The target is uL13, a protein of the bacterial large ribosomal subunit. The site spans strand and loop residues and reaches the C-terminal tail, mixing hydrophobic and charged side chains. The binder is an antibody Fv, numbered sequentially along each chain. All structures and outcomes here come from prediction, and none has been measured.

Target sequence: MTTTVPRTENIQRAWHLVDASGQALGRLAVKIADRLRGKHKPTYTPHVDTGDFVVVINAQLVKLTGKKNDQKLYISYSGYRGGRKEIKAAIVRERAPERMIYDAVKRMLPRNRLMRVAFKRLKVYAGDKHPHAGQNPAPWLEKEK

Starting design: VH: QVQLQESGPGLVAPSQSLSITCTVSGFSVTFHRINWVRQPPGKGLEWLGMIVNEEGVQYNSALKSRLSISKDNSKSQVFLKMNSLHTDDTARYYCARKELGVNAYWGQGTTLTVSS VL: DIVLTQSPASLSASVGETVTITCRASGNIKNMFAWYQQKQGKSPQLLVYSSTHKADGVPSRFSGSGSGTQYSLKINSLQPEDFGSYYCQHLFSSDRTFGGGTKLEIK

Predicted structure:
Amino acid sequence: MTTTVPRTENIQRAWHLVDASGQALGRLAVKIADRLRGKHKPTYTPHVDTGDFVVVINAQLVKLTGKKNDQKLYISYSGYRGGRKEIKAAIVRERAPERMIYDAVKRMLPRNRLMRVAFKRLKVYAGDKHPHAGQNPAPWLEKEK
Amino acid sequence: QVQLQESGPGLVAPSQSLSITCTVSGFSVTFHRINWVRQPPGKGLEWLGMIVNEEGVQYNSALKSRLSISKDNSKSQVFLKMNSLHTDDTARYYCARKELGVNAYWGQGTTLTVSS
Amino acid sequence: DIVLTQSPASLSASVGETVTITCRASGNIKNMFAWYQQKQGKSPQLLVYSSTHKADGVPSRFSGSGSGTQYSLKINSLQPEDFGSYYCQHLFSSDRTFGGGTKLEIK
């Protein structure tokens, strides 16, 4: 039995540039996840990874709505049994703002092998610079109303 | 609507200090980078500095010793302060909000004249 | 520090002409670069960023090109509203310097 399946080496992957400044974290994460999955492409199929690269800048400036900046907790583990720690979002923003984007997008992706590969195409940076100029990532950000 | 508006003293004597306020609306200054740019009469644009929320400030290296940029998130304001004014500091002063690493939204500017 | 040399400093042209403004950087700025338009008495407005990407609402007659140290802004079929000053800016180093500007005047 022979089935023709699109080959991954023939997939054209674009690079997108996203400025996280002022963007609501949850909404931004959904949009990023869709691009990583390739859901925006006419060639999308759930069993073939047709997704793109996404470069995010200004992660330190992503917006948490309401009181979440003061109240949202991030979980980390110290490597000990019972070493669970809760870290306020304000502290995560100060020390590792990229985590806010990575964690939100990871929760938006199906937990499977294809999506673990797709997740690696997400490149998040705290400030306004990134090392991917050679790829000339195209700006992608819907205007807020 | 995203808006920025500069206000300042208009006229200041040499050797004195300047304070210009950028008042913003339509967005939270907490989550955006704000640049300051000036333009002397009949001349080009000169970048002065940029403020990042919580990460500090970057300044034009030639002017750094005289500049201070700060903000008050609760008032939606960004402040430019400059000491030891010279007549060469006569210019129109702008604030601008960055998007995608560039100055996408500009205020209308405010004119400062430094004259005895 | 990176120095931008913008040319020409001034340019006279008629409606319908095609013009090109250039900006040369003293070192490779890796497309961290923008073009702005400033009409007389108005604030600067973003035209092009990352060398080739037009800002929202910028007419199709504007196009940016270039990489490395050499960048250009081309305006096809000039319209009366295109007259004013044009500035390049690099965003590569901490000193976000502008080019000297090009004044585009109508004949």

In the starting model, heavy Phe31 lies against target Leu61, Val62 and Lys63, and heavy Leu100 against target Leu17 and Asp19. Heavy Arg33, heavy Lys98 and light Arg96 form salt bridges with target Asp128. Each trial is compared with the parent, the best design so far.

## Trial 1

Heavy F31N, H32F and R33A with light N31Y are predicted to be severely damaging. No reliable pose emerges. Alanine cannot keep heavy Arg33's salt bridge to target Asp128 or its hydrogen bond to Asn58, and asparagine lacks heavy Phe31's ring. Either loss could contribute.

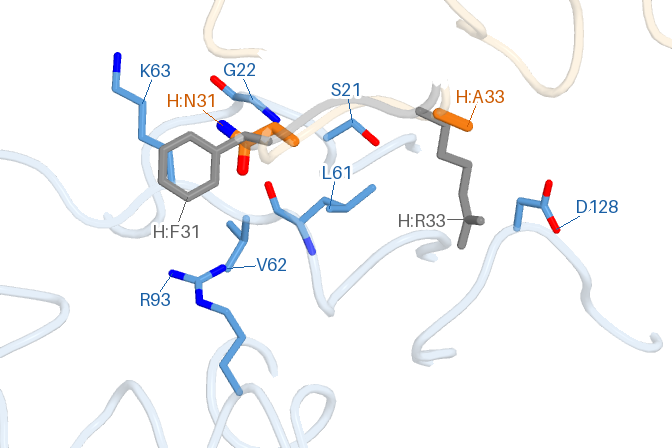
Heavy F31N and R33A overlaid on the parent's pose near target Leu61, Lys63 and Asp128, with old side chains gray, new ones orange and target residues blue. These views use one predicted model apiece and draw its polar contacts as dashes; a bond that most other predictions lack is treated as absent in the text.

## Trial 2

Combining heavy R33E and E54R with light Y49R and L91Y is predicted to be strongly deleterious. The complex cannot be placed with confidence. Glutamate at heavy position 33 would plausibly repel target Asp128, although light Tyr49's ring, which rested on target Pro139, is also gone.

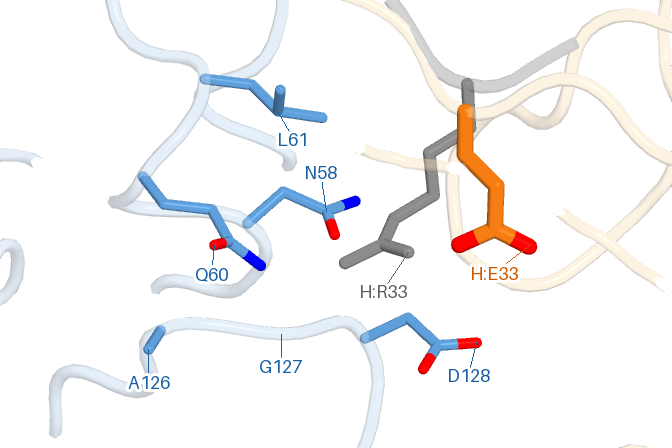
Heavy R33E with target Asn58, Leu61 and Asp128.

## Trial 3

Light S50T and R96S are predicted to be neutral, and the parent is kept. Light position 50 only grazes target Asn136 either way. Removing light Arg96 sacrifices a salt bridge to target Asp128 but also withdraws a positive charge from beside Lys129, so the effects may cancel.

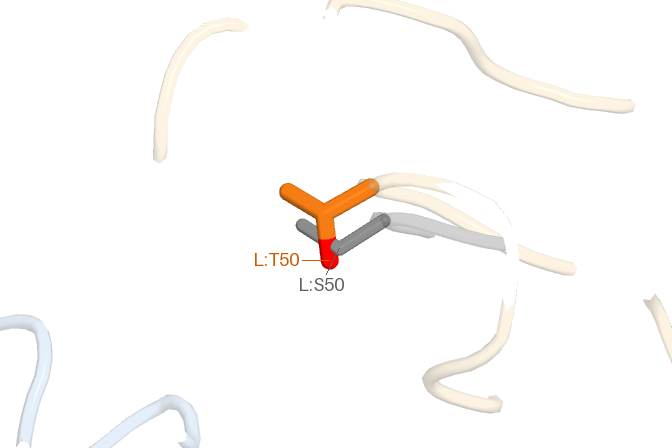
Light S50T, with no target residue near enough to draw.

## Trial 4

Heavy R33M and L100N together are predicted to be highly damaging. No dependable pose is found. Methionine offers no charge to target Asp128, and asparagine is a polar substitute for the leucine against target Leu17. Their effects cannot be separated.

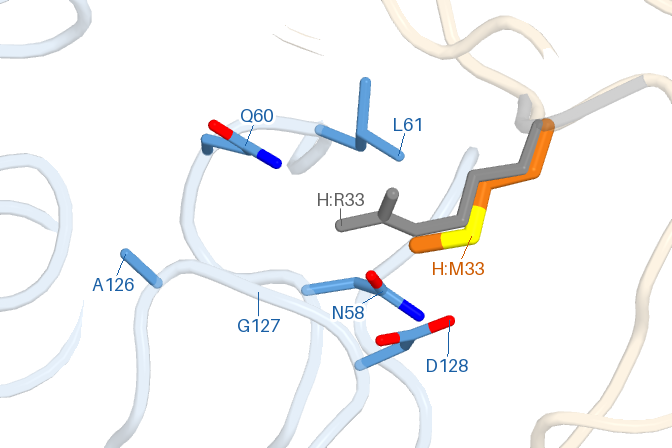
Heavy R33M overlaid on the parent's pose near target Asn58, Leu61 and Asp128.

## Trial 5

Heavy F31M, N53L, E99W and G101L are predicted to be tolerated, without displacing the parent. Heavy Met31 preserves the backbone hydrogen bond to target Gly22 and contact with Leu61 and Lys63. Heavy Leu53 reaches target Leu61, heavy Trp99 meets target Lys143, and heavy Leu101 touches target Ile57 and Asp128. The contacts do not explain why this broader interface brings no gain.

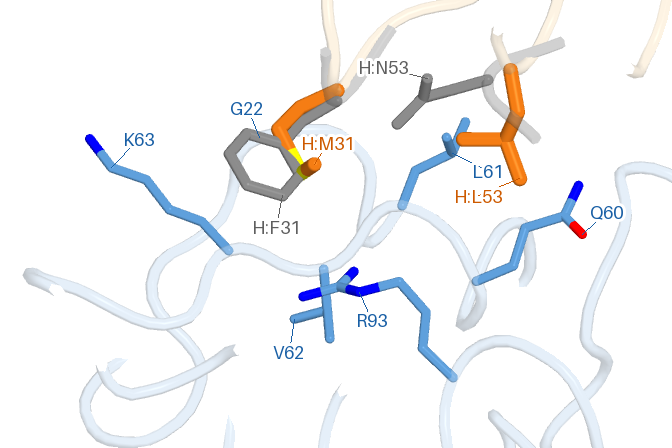
Heavy F31M and N53L with target Gly22, Leu61 and Lys63.

## Trial 6

The set of heavy F31I, N53Y and L100P with light F92Y is predicted to be severely deleterious. The pose becomes uncertain. Heavy Leu100 hydrogen-bonds to target Asp19 through its backbone, an arrangement that proline, rigid and lacking an amide hydrogen, could disrupt. The other mutations may share the blame.

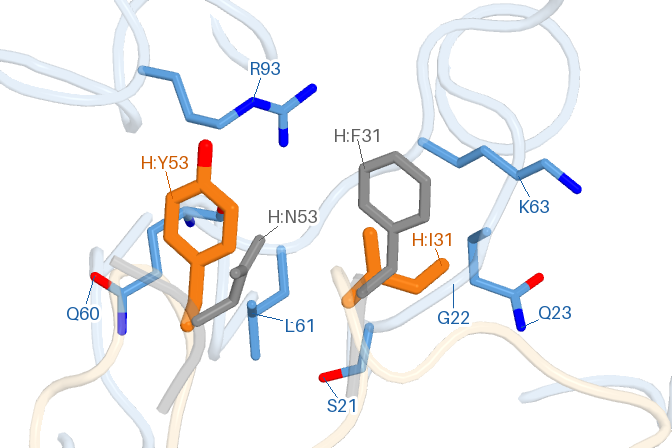
Heavy F31I and N53Y overlaid on the parent's pose near target Gly22, Leu61 and Lys63.

## Trial 7

For heavy F31W and L100D with light N31G and D56G, the predicted effect is strongly damaging. No trustworthy pose remains. Heavy Asp100 would bring a negative charge against target Asp19 and hydrophobic Leu17, a likely mismatch. Glycine also cannot maintain light Asp56's salt bridge to target Lys143.

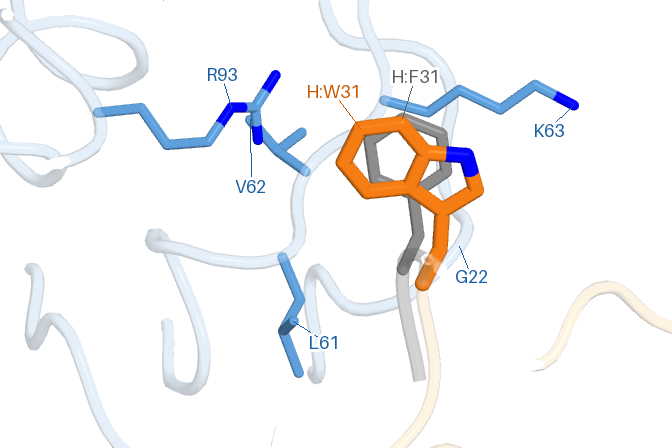
Heavy F31W with target Gly22, Leu61, Val62 and Lys63.

## Trial 8

Heavy E55R and G101Y are predicted to be beneficial, and both enter the parent. Heavy Glu55 only brushed the like-charged target Glu94, whereas arginine forms a salt bridge with it. Heavy Gly101 scarcely reached the target, whereas tyrosine lies against target Leu17. Better charge pairing, added packing or both may account for the gain.

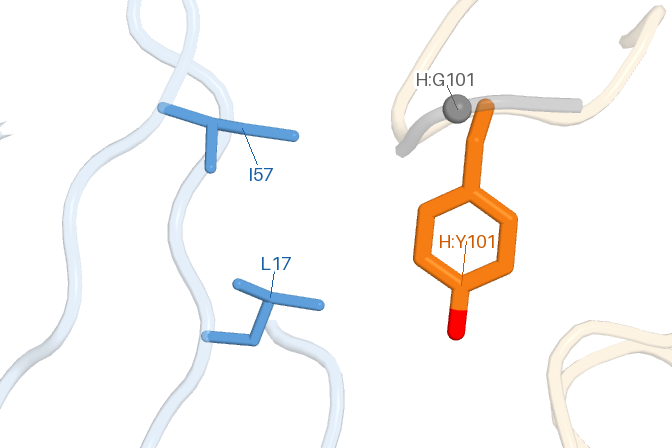
Heavy G101Y with target Leu17 and Ile57.

## Trial 9

Adding heavy F31Y, E99R and L100F with light N31T is predicted to be advantageous, and all are carried forward. Heavy Glu99 hardly engaged the target, but arginine forms a salt bridge with target Glu144 and hydrogen bonds to the backbone of Leu141 and Glu142, suiting the glutamate-rich tail. Heavy Phe100 keeps the leucine's contacts with target Leu17, Val18, Asp19 and Pro139, extends to Ile57 and Glu142, and adds a backbone hydrogen bond to Asn58.

Heavy Tyr31 retains the bond to target Gly22, light Thr31 stays peripheral, and heavy Tyr101 shifts from target Leu17 to Asp128. The new contacts center on heavy positions 99 and 100, but no mutation is isolated.

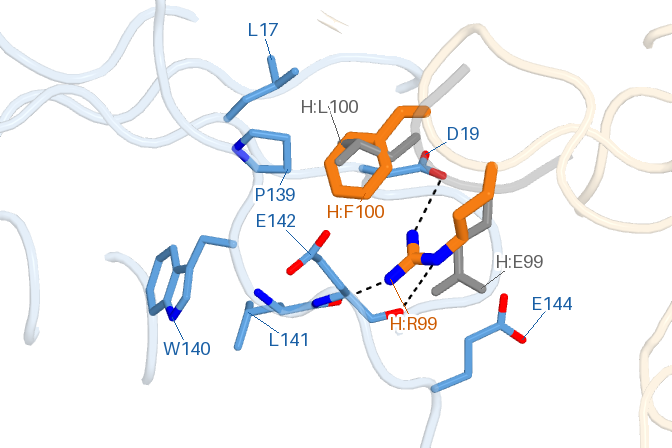
Heavy L100F and E99R with target Leu17, Asp19, Pro139, Glu142 and Glu144.

## Trial 10

Heavy T30S, Y31G, V52I and K98A are predicted to be highly deleterious. The variant has no convincing pose. Glycine removes the ring against target Val62 and Lys63, alanine removes a salt bridge to target Asp128, and isoleucine adds bulk beside target Leu61. Any of these might be responsible.

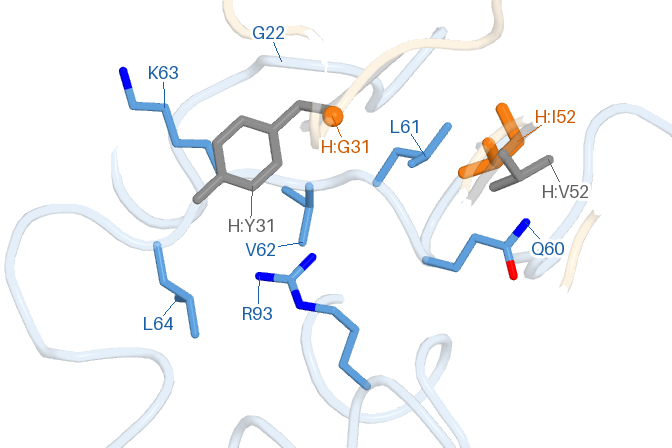
Heavy Y31G and V52I overlaid on the parent's pose near target Leu61, Val62 and Lys63.

## Trial 11

Pairing heavy Y31N with heavy R99K is predicted to be damaging. Asparagine gains hydrogen bonds to the backbone of target Leu61 and Val62 but gives up packing against Gly22 and Val62. Lysine keeps the salt bridge to target Glu144 while losing the hydrogen bond to Leu141. The new polar bonds apparently do not repay these losses.

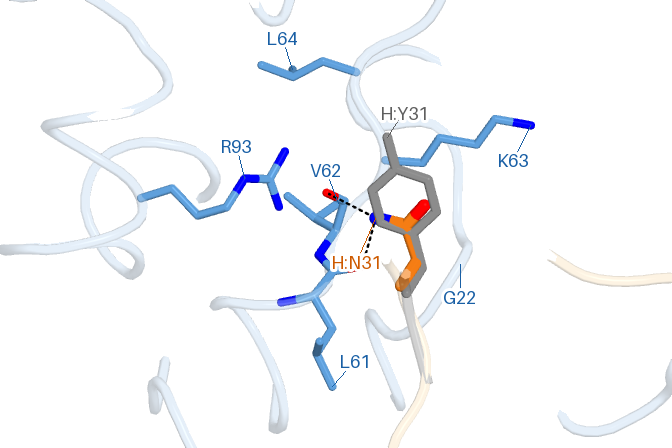
Heavy Y31N with target Gly22, Leu61, Val62 and Lys63.

## Trial 12

Heavy R33I and F100H with light T31S and L91W are predicted to be deleterious. Heavy Ile33 still touches target Leu61 but loses Asn58 and Asp128. Heavy His100 keeps the backbone hydrogen bonds yet no longer covers target Val18, Ile57 or Glu142. The light positions make marginal contact at most, so the heavy mutations are the likelier cause.

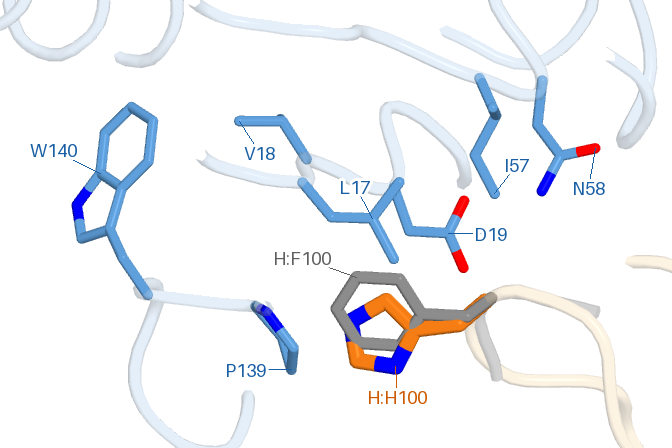
Heavy F100H with target Leu17, Val18, Asp19, Ile57 and Pro139.

## Trial 13

With heavy G56D and light K30H, the predicted effect is neutral, so the parent stands. Heavy Asp56 newly skims target Gln60, and light His30 sits more closely against target Ala133 than lysine did. These peripheral contacts seem to add little.

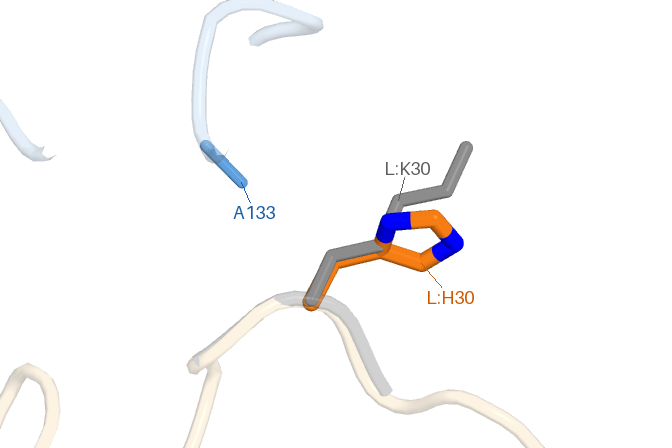
Light K30H with target Ala133.

## Trial 14

Heavy R99K and light K30H are predicted to be tolerated, and neither is adopted. Heavy Lys99 still engages target Glu142 but loses Leu141 and Glu144, while light position 30 only grazes target Ala133. This tolerance suggests that heavy Y31N was the main liability in trial 11, and that the salt bridge from heavy position 99 is dispensable.

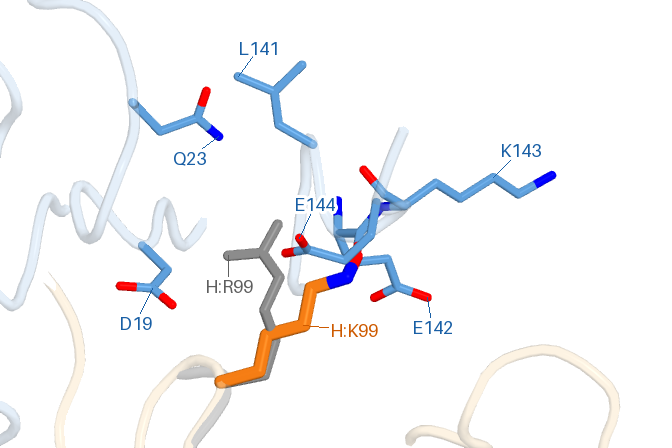
Heavy R99K with target Leu141, Glu142 and Glu144.

## Final design and site preferences

The best design comes from trial 9 and is predicted to bind far better than the start. It carries heavy F31Y, E55R, E99R, L100F and G101Y with light N31T.

Final sequence: VH: QVQLQESGPGLVAPSQSLSITCTVSGFSVTYHRINWVRQPPGKGLEWLGMIVNERGVQYNSALKSRLSISKDNSKSQVFLKMNSLHTDDTARYYCARKRFYVNAYWGQGTTLTVSS VL: DIVLTQSPASLSASVGETVTITCRASGNIKTMFAWYQQKQGKSPQLLVYSSTHKADGVPSRFSGSGSGTQYSLKINSLQPEDFGSYYCQHLFSSDRTFGGGTKLEIK

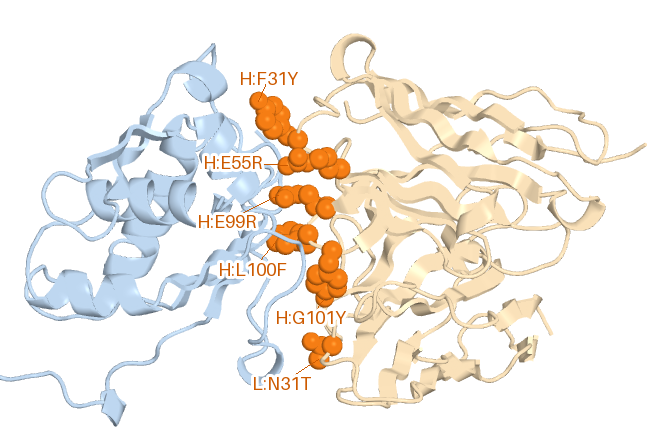
The final complex, with the target pale blue, the binder pale orange and side chains that differ from the start as orange spheres.

The predictions favor an interface carried by the heavy chain, although grouped mutations leave individual roles inferred. They favor phenylalanine at heavy position 100, over target Leu17, Val18, Ile57 and Pro139, with its backbone free to bond to Asp19. Heavy position 31 suits tyrosine, phenylalanine or methionine beside target Lys63. Heavy Arg33 and Lys98 are best kept next to target Asp128, whereas light Arg96 appears replaceable. The better designs also have tyrosine at heavy position 101 and basic residues at heavy positions 55 and 99, facing target Glu94 and the tail, respectively.

The predictions disfavor replacing heavy Arg33, placing acidic residues against target Asp19 or Asp128, shrinking heavy position 31 to glycine or asparagine, and putting proline or a polar side chain at heavy position 100.